# Mutating an antibody Fv against an SCP-2 sterol carrier protein

The target, an SCP-2 family sterol carrier protein from an Oceanospirillaceae bacterium: MAVADIMSRLAGAFNADAADDLEATFQFKIDGDDDFYISIADENCTAAVGEHDDPDITMIMDVDTLTAIVSGELDGMQAFMTGRLQAEGDVMLGTRIGQLFDLD

The starting antibody Fv: VH: QVQLVQSGAEVKKPGASVKVSCKASGYTFTRHSINWVRQATGQGLEWMGWMFPKRGRSGYAQKFQGRVTMTRNTSISTAYMELSSLRSEDTAVYYCARLTPLGRSYGTSVLDVWGQGTTVTVSS VL: QSVLTQPPSVSAAPGQKVTISCSGSSSKLEDLLFYWYQQLPGTAPKLLIYSNNQRPSGIPDRFSGSKSGTSATLGITGLQTGDEADYYCGTVYYDDDLQIVFGGGTKLTVL

The predicted pose of the binder on its target:
Amino acid sequence: MAVADIMSRLAGAFNADAADDLEATFQFKIDGDDDFYISIADENCTAAVGEHDDPDITMIMDVDTLTAIVSGELDGMQAFMTGRLQAEGDVMLGTRIGQLFDLD
Amino acid sequence: QVQLVQSGAEVKKPGASVKVSCKASGYTFTRHSINWVRQATGQGLEWMGWMFPKRGRSGYAQKFQGRVTMTRNTSISTAYMELSSLRSEDTAVYYCARLTPLGRSYGTSVLDVWGQGTTVTVSS
Amino acid sequence: QSVLTQPPSVSAAPGQKVTISCSGSSSKLEDLLFYWYQQLPGTAPKLLIYSNNQRPSGIPDRFSGSKSGTSATLGITGLQTGDEADYYCGTVYYDDDLQIVFGGGTKLTVL
Repeated sequence: MAVADIMSRLAGAFNADAADDLEATFQFKIDGDDDFYISIADENCTAAVGEHDDPDITMIMDVDTLTAIVSGELDGMQAFMTGRLQAEGDVMLGTRIGQLFDLD
Repeated sequence: QVQLVQSGAEVKKPGASVKVSCKASGYTFTRHSINWVRQATGQGLEWMGWMFPKRGRSGYAQKFQGRVTMTRNTSISTAYMELSSLRSEDTAVYYCARLTPLGRSYGTSVLDVWGQGTTVTVSS
Repeated sequence: QSVLTQPPSVSAAPGQKVTISCSGSSSKLEDLLFYWYQQLPGTAPKLLIYSNNQRPSGIPDRFSGSKSGTSATLGITGLQTGDEADYYCGTVYYDDDLQIVFGGGTKLTVL
């Protein structure tokens, strides 16, 4: 699954009610495909290809791991704890991905 | 070269507070969390909490909730740990350490660089 | 008590091999990655092994790590007197919040 398709699916799965007052930028660094970031503010979600200048969290994984998380086959927290997903920055923001995005 | 340099030894009375500093260099301070770990003489390592410098967010081990505050000053790349209501059991060496991913794609973050340690002695 | 159990001490002669165990009691640990730190007397801990079996740059290959189920093992071959230190296993553990957990430590004596 290409990053562009994954970005579109994440943006479409955004749960605005779960965002509350969250303002954060989630950087995804994807081994074997494009990097992208998702910015959340004012209960809105935007996505862009590339690297953000000042993300709150950077998540590092291969494309298969990202695909499994987006498809709902792999829990993001489980991926982090088992090492399929690495994170730097405010790592506790990563635990909110399952709440912020409806990934069935 | 990545380096964490801590403030000097402290001697405190029970009931006082101590504030330990940790100055970072050789990397982008706002890109990595600083964790604090302590070690009493002859004892093991005890994780106290994390602090992420960009927004100053922190999380504390349950044992230290209510007594510890972890802060920073990003303009001088310095993290702080303050422990209040000191007791003799708080006598320990206090370390700061950087949490960062190692390897590509597989692995959790690890404490890869440690400060030299700050001895805090609590005695009447 | 620590979630991760290590023997309090091990000893061996120079040139010999030693292993240090790190055992978890919870099935939640089966998928976790383990770390090993060496703490020489009077110094800060130094990362020795990460992600069960990876060595950071500068760590010689006589140090090795492995994992089976909820248990991790540090192996040291060709023991030297300079290896006399405390050794800690560790892992990242999530319950209600992210936590870093260390084993109780193992004192290695080189006789």

The site on the target has a hydrophobic, helical patch (M77, F80, M81, V91, M92), a strand carrying Q86 and E88, and acidic loops bearing D54, D56 and D90. Binder residues take the prefix H: or L: for the heavy or light chain, and target residues take none. Numbering is sequential along each chain.

None of these binders has been made or assayed, so all structures and binding effects are predictions. Each variant is compared with the parent sequence, the best design up to that point.

## L:V92->W

Would L:V92->W, in CDR-L3, strengthen the binder's grip on the target? Yes, predicted binding is far stronger.

Valine only grazes F80, whereas tryptophan lies against F80, M81 and M92. Nearby, H:L99 reaches V91 and L:L98 adds M81 and T95, although H:R31 loses a hydrogen bond to the D53 backbone and H:R57 its packing against D90. The broad indole ring probably fills hydrophobic space that valine leaves empty. This variant becomes the parent sequence.

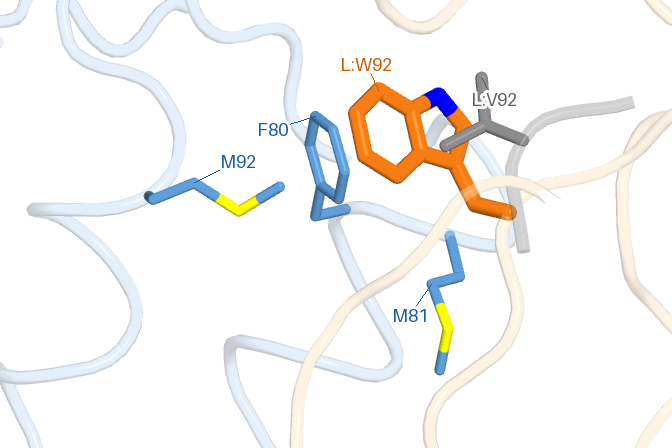
L:V92->W beside F80, M81 and M92, with the old side chain gray, the new one orange and target residues blue. Only one of the repeated predictions is pictured each time, with dashes for its possible hydrogen bonds; the text goes by what most predictions agree on, which may be fewer bonds.

## L:L33->S

Does L:L33->S, in CDR-L1, leave affinity intact? No, predicted affinity drops.

Leucine rests against T82, while serine hydrogen-bonds to that residue's backbone. New contacts from H:R57 to D90 and H:Y106 to D62 do not compensate. A hydroxyl must give up water to form such a bond, so leucine's nonpolar contact may be worth more. The parent sequence keeps L:L33.

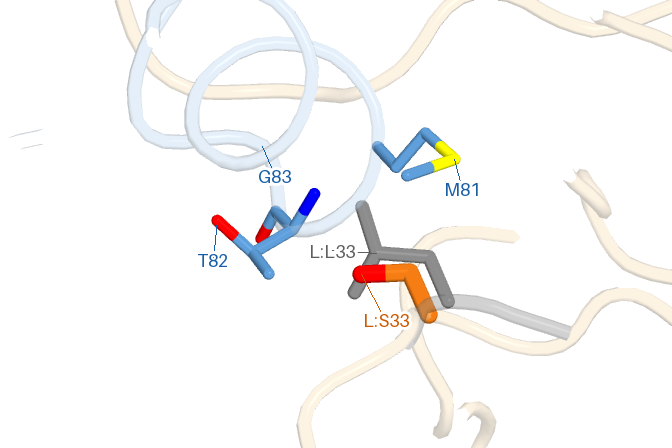
L:L33->S with target residues M81, T82 and G83.

## H:G103->D and L:L32->N

Is pairing H:G103->D in CDR-H3 with L:L32->N in CDR-L1 a good or bad idea for binding? A good idea, as computed affinity rises.

Both positions keep their partners: H:D103 makes glycine's backbone hydrogen bond to Q86, and L:N32 meets M81 as leucine does. The gains lie elsewhere, with H:R55 contacting E23, L:D31 contacting T82 and L:L33 contacting G83. The loops may settle differently, but neither mutation can be credited alone. Both enter the parent sequence.

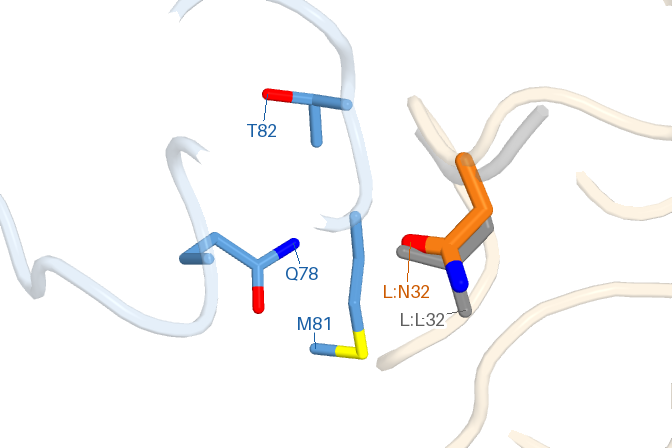
L:L32->N with target residues Q78, M81 and T82.

## H:P101->L

Does H:P101->L, in CDR-H3, help, hurt or make no difference? It helps predicted binding.

Proline and leucine both lie against Q86 and E88, and L:L33 loses its contact with G83, so the contacts alone do not explain the gain. Leucine's longer side chain may cover the nonpolar stems of these polar residues more fully. The mutation is carried forward.

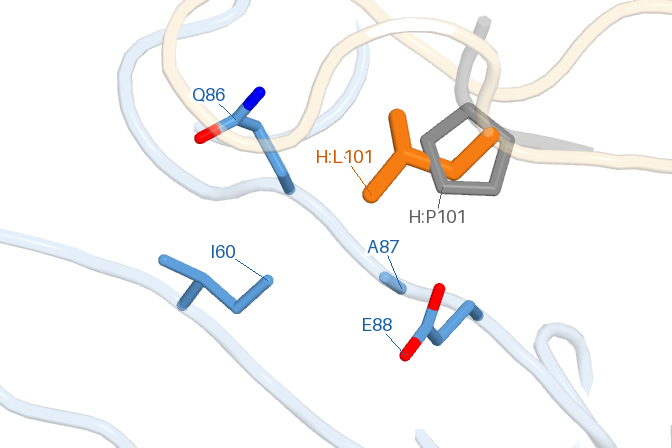
H:P101->L with target residues I60, Q86, A87 and E88.

## H:L101->V

Does H:L101->V improve complementarity at the same spot? No, modelled binding worsens.

Valine still meets Q86 and E88. Hydrogen bonds form from H:R31 to the D53 backbone and from the H:G107 backbone to Q86, and L:L33 regains G83, while L:L98 loses M81. Since both valine and proline trail leucine, reach seems to matter more than simply removing proline's rigid ring. H:L101 stays.

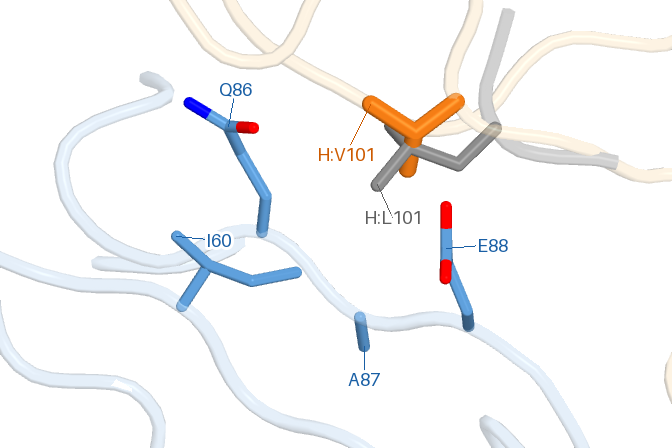
H:L101->V with target residues I60, Q86, A87 and E88.

## H:Y106->V and L:W92->R

In the model, do H:Y106->V in CDR-H3 and L:W92->R in CDR-L3 tighten or loosen the complex? Together they loosen the modelled complex greatly.

At H:106, either residue merely brushes Q86. Arginine at L:92 keeps F80 and M81 but loses M92, while H:W47 also loses M92, L:Y94 loses M81, and the backbone hydrogen bond between L:L33 and M81 disappears. Putting a charge in the hydrophobic patch is the likelier cause, though this variant does not separate the mutations. Neither is kept.

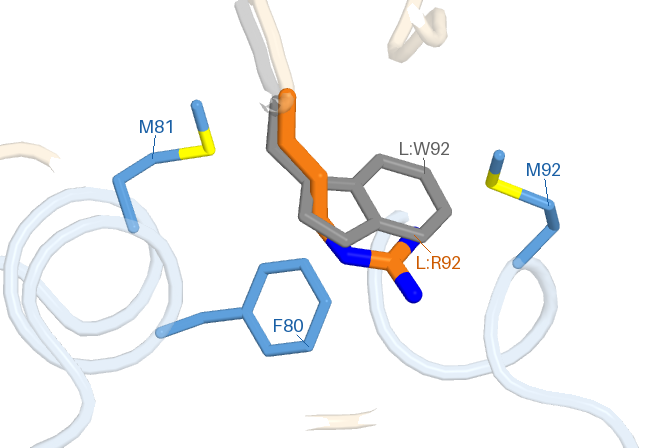
L:W92->R with target residues F80, M81 and M92.

## H:F52->L

Would H:F52->L, in CDR-H2, strengthen the hold on the target? No, it weakens the predicted grip.

Both side chains sit against G89 and D90, and the H:G107 backbone gains a hydrogen bond to Q86, so no lost contact accounts for the result. Glycine leaves the target backbone exposed, and a flat aromatic ring may cover it better than a branched chain does. H:F52 remains.

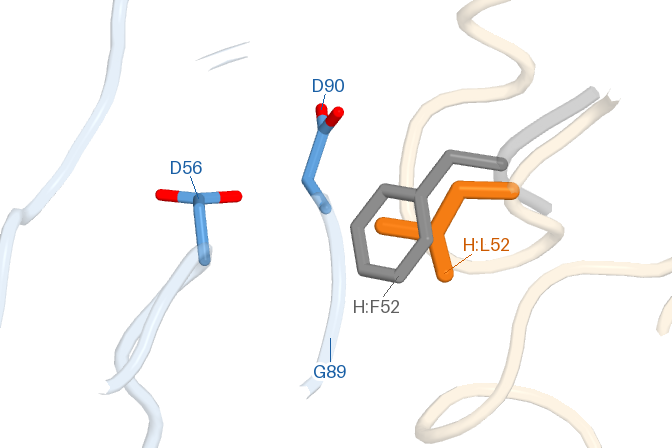
H:F52->L with target residues D56, G89 and D90.

## H:T108->L

Does H:T108->L, in CDR-H3, leave affinity intact? Yes, predicted affinity is about the same.

Threonine hardly reaches F80, while leucine settles against both F80 and M81. The chemistry suits the patch, yet extra hydrophobic contact brings no clear benefit, perhaps because L:W92 and L:L98 already cover these residues. The parent sequence is unchanged.

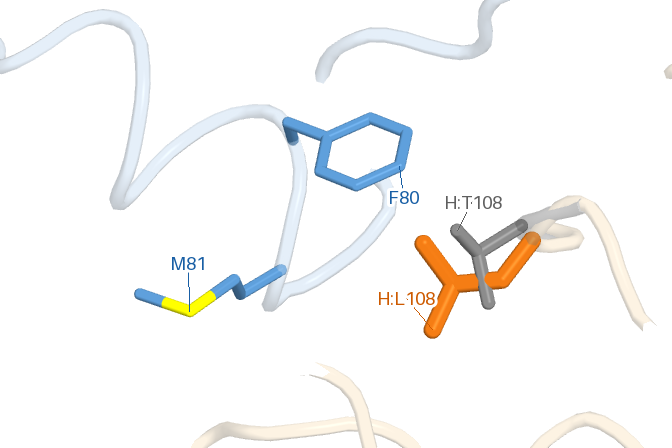
H:T108->L with target residues F80 and M81.

## H:W50->I

Is H:W50->I, in CDR-H2, a good or bad idea? Neither, really: computed binding holds steady.

Isoleucine preserves tryptophan's contact with M92. H:W47 loses M92 and L:W92 loses M81 and M92, while hydrogen bonds appear from H:S33 to the G89 backbone and from the H:G107 backbone to Q86. These losses and gains may cancel. The mutation is not adopted.

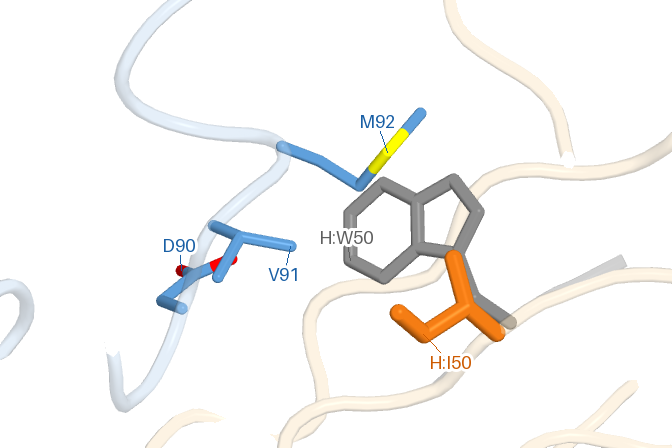
H:W50->I with target residues D90, V91 and M92.

## L:Y94->L

How does L:Y94->L, in CDR-L3, rate: helpful, harmful or neutral? It is predicted to be neutral.

Leucine contacts M77 and M81 just as tyrosine does, suggesting that these flexible methionines accept either an aromatic or an aliphatic partner. Added hydrogen bonds from H:G107 to Q86 and H:T108 to the F80 backbone, plus contact between H:S109 and F80, yield no clear gain. L:Y94 stays.

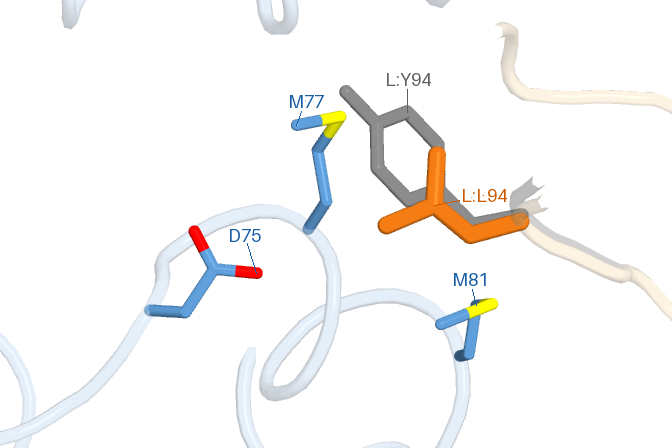
L:Y94->L with target residues D75, M77 and M81.

## H:L99->S

Does H:L99->S, in CDR-H3, improve the fit at the interface? No, predicted binding worsens.

Leucine leans on V91, whereas serine finds no lasting target contact. H:S109 also loses its hydrogen bond to the A87 backbone, though H:W50 picks up D90. Serine is probably too short and polar to cover V91. The parent sequence retains leucine.

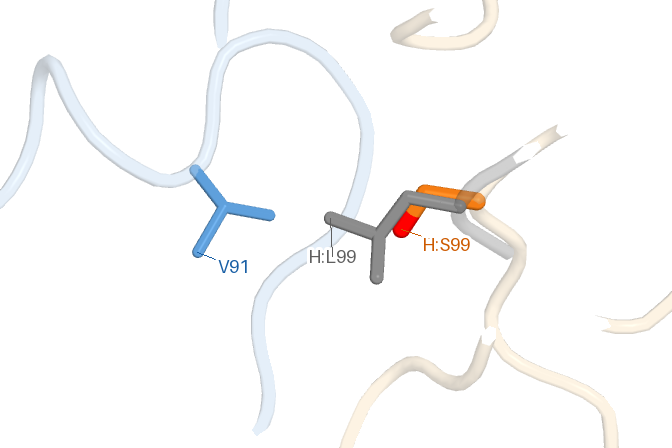
H:L99->S with target residue V91.

## H:S105->G

Does H:S105->G, in CDR-H3, tighten or loosen the complex? Neither; modelled binding is essentially unchanged.

Serine and glycine both just skim Q86, and the H:G107 backbone gains a hydrogen bond to it. The serine side chain appears to contribute little that could be lost. The mutation is not carried forward.

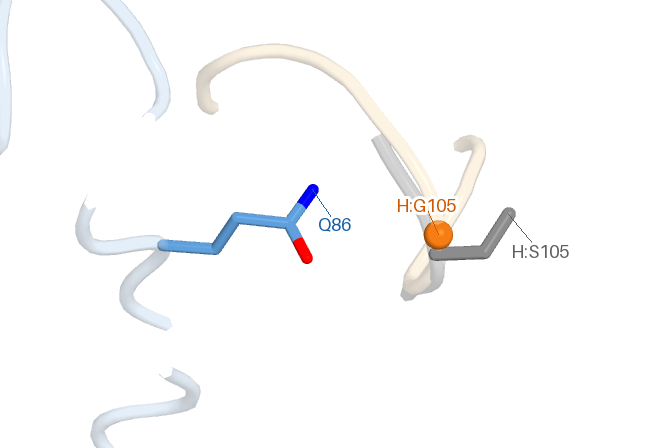
H:S105->G with target residue Q86.

## H:R104->W

Would H:R104->W, in CDR-H3, strengthen the grip? No, predicted binding stays roughly where it is.

Arginine contacts I60 and forms a salt bridge with E88, but sits near the positive charge of K29. Tryptophan removes both attraction and repulsion and lies across T58, I60 and E88. H:T100 and the H:L101 backbone now hydrogen-bond to E88, and H:T108 reaches M81. The trade looks even, and H:R104 stays.

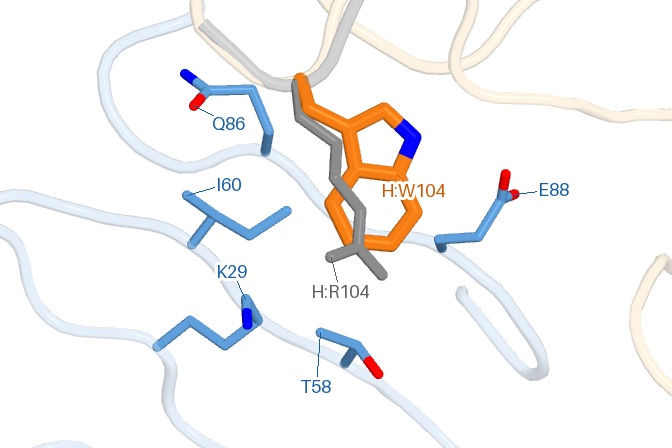
H:R104->W with target residues K29, T58, I60, Q86 and E88.

## H:Y106->F

Does H:Y106->F, in CDR-H3, preserve affinity? Yes, computed affinity is about the same.

Tyrosine has only glancing contact with Q86. Phenylalanine hydrogen-bonds to it through the backbone, and H:T108 gains contact with M81. The tyrosine hydroxyl seems dispensable, but removing it offers no advantage, so the parent sequence stands.

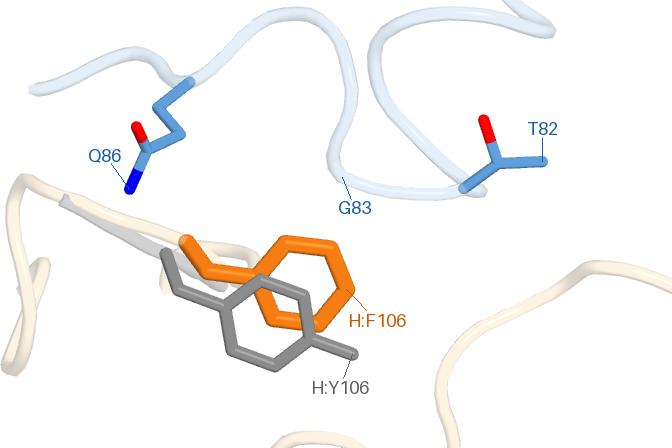
H:Y106->F with target residues T82, G83 and Q86.

## H:R31->F

H:R31->F, in CDR-H1: good idea or bad idea? Neither, as predicted binding holds level.

Arginine lies at the fringe of D53, D54 and G89, and phenylalanine only grazes G89. Hydrogen bonds appear from H:K54 to the P55 backbone and from H:G107 to Q86. The position is probably too peripheral for this swap to matter, and H:R31 is retained.

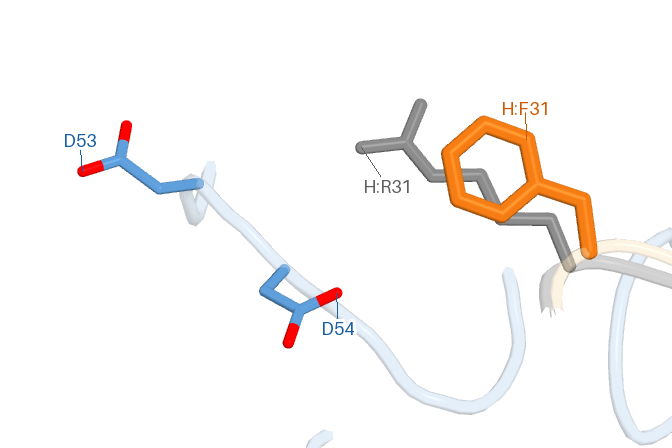
H:R31->F with target residues D53 and D54.

## H:S105->K and L:Y94->L

Is H:S105->K in CDR-H3, combined with L:Y94->L in CDR-L3, helpful, harmful or neutral? The prediction is neutral.

Lysine, like serine, scarcely meets Q86. Leucine maintains the contacts with M77 and M81, and L:L33 adds G83. Because L:Y94->L is also neutral alone, the lysine probably has little effect. Neither mutation joins the parent sequence.

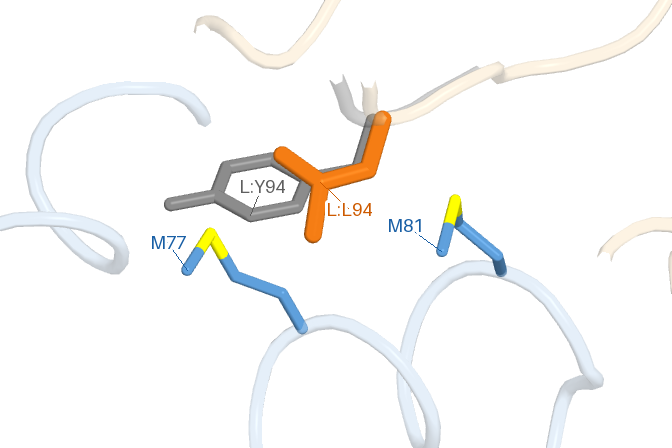
L:Y94->L with target residues M77 and M81.

## H:K54->Y

Does H:K54->Y, in CDR-H2, improve complementarity with the target? No, modelled binding is about the same.

Lysine forms salt bridges with D54 and D56 and hydrogen-bonds to the D54 backbone. Tyrosine gives up the charge, but rests against both aspartates and hydrogen-bonds to D54. H:R31 also bonds to the P55 backbone, and H:T108 meets M81. These contacts may replace salt bridges that are weakened by surrounding water. H:K54 stays.

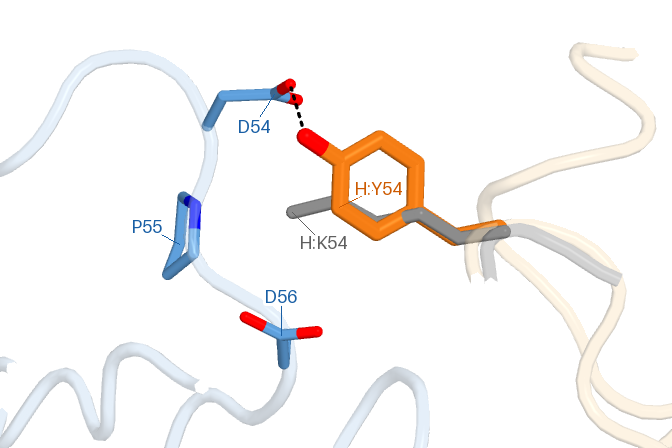
H:K54->Y with target residues D54, P55 and D56.

## The best design and what the target wants

The best design overall: VH: QVQLVQSGAEVKKPGASVKVSCKASGYTFTRHSINWVRQATGQGLEWMGWMFPKRGRSGYAQKFQGRVTMTRNTSISTAYMELSSLRSEDTAVYYCARLTLLDRSYGTSVLDVWGQGTTVTVSS VL: QSVLTQPPSVSAAPGQKVTISCSGSSSKLEDNLFYWYQQLPGTAPKLLIYSNNQRPSGIPDRFSGSKSGTSATLGITGLQTGDEADYYCGTWYYDDDLQIVFGGGTKLTVL

It carries L:V92->W, H:G103->D, L:L32->N and H:P101->L. Its predicted binding is far better than that of the starting Fv, and its interface is modelled with confidence.

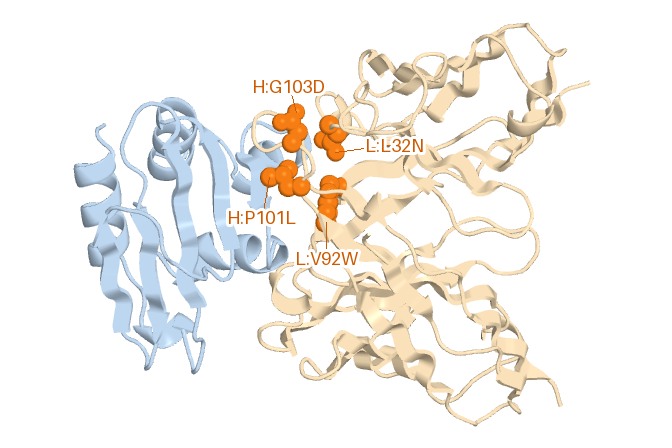
The whole final complex, with the target pale blue, the binder pale orange and side chains that differ from the start as orange spheres.

The predictions favor, above all, a large aromatic side chain at L:92 against F80, M81 and M92. Around it they favor leucine at H:99 against V91 and at L:33 against T82. They also prefer leucine at H:101 over Q86 and E88, and phenylalanine at H:52 over G89 and D90. H:D103 and L:N32 are supported only as a pair.

L:L98 and the framework residue H:W47 add hydrophobic cover, while H:R55 forms salt bridges with E23 and D56, and H:R57 with D90, though no variant probes their importance. There is latitude at H:50 and L:94, which accept aliphatic replacements, and at H:54 and H:104, where either charge can give way to an aromatic ring. The mutations at H:31, H:105 and H:108 change little.

The predictions argue against serine at L:33 or H:99, proline or valine at H:101, leucine at H:52 and, probably, a charge at L:92. What they favor is nonpolar side chains of suitable reach and shape at the central positions, since extra contacts or hydrogen bonds alone often bring no gain.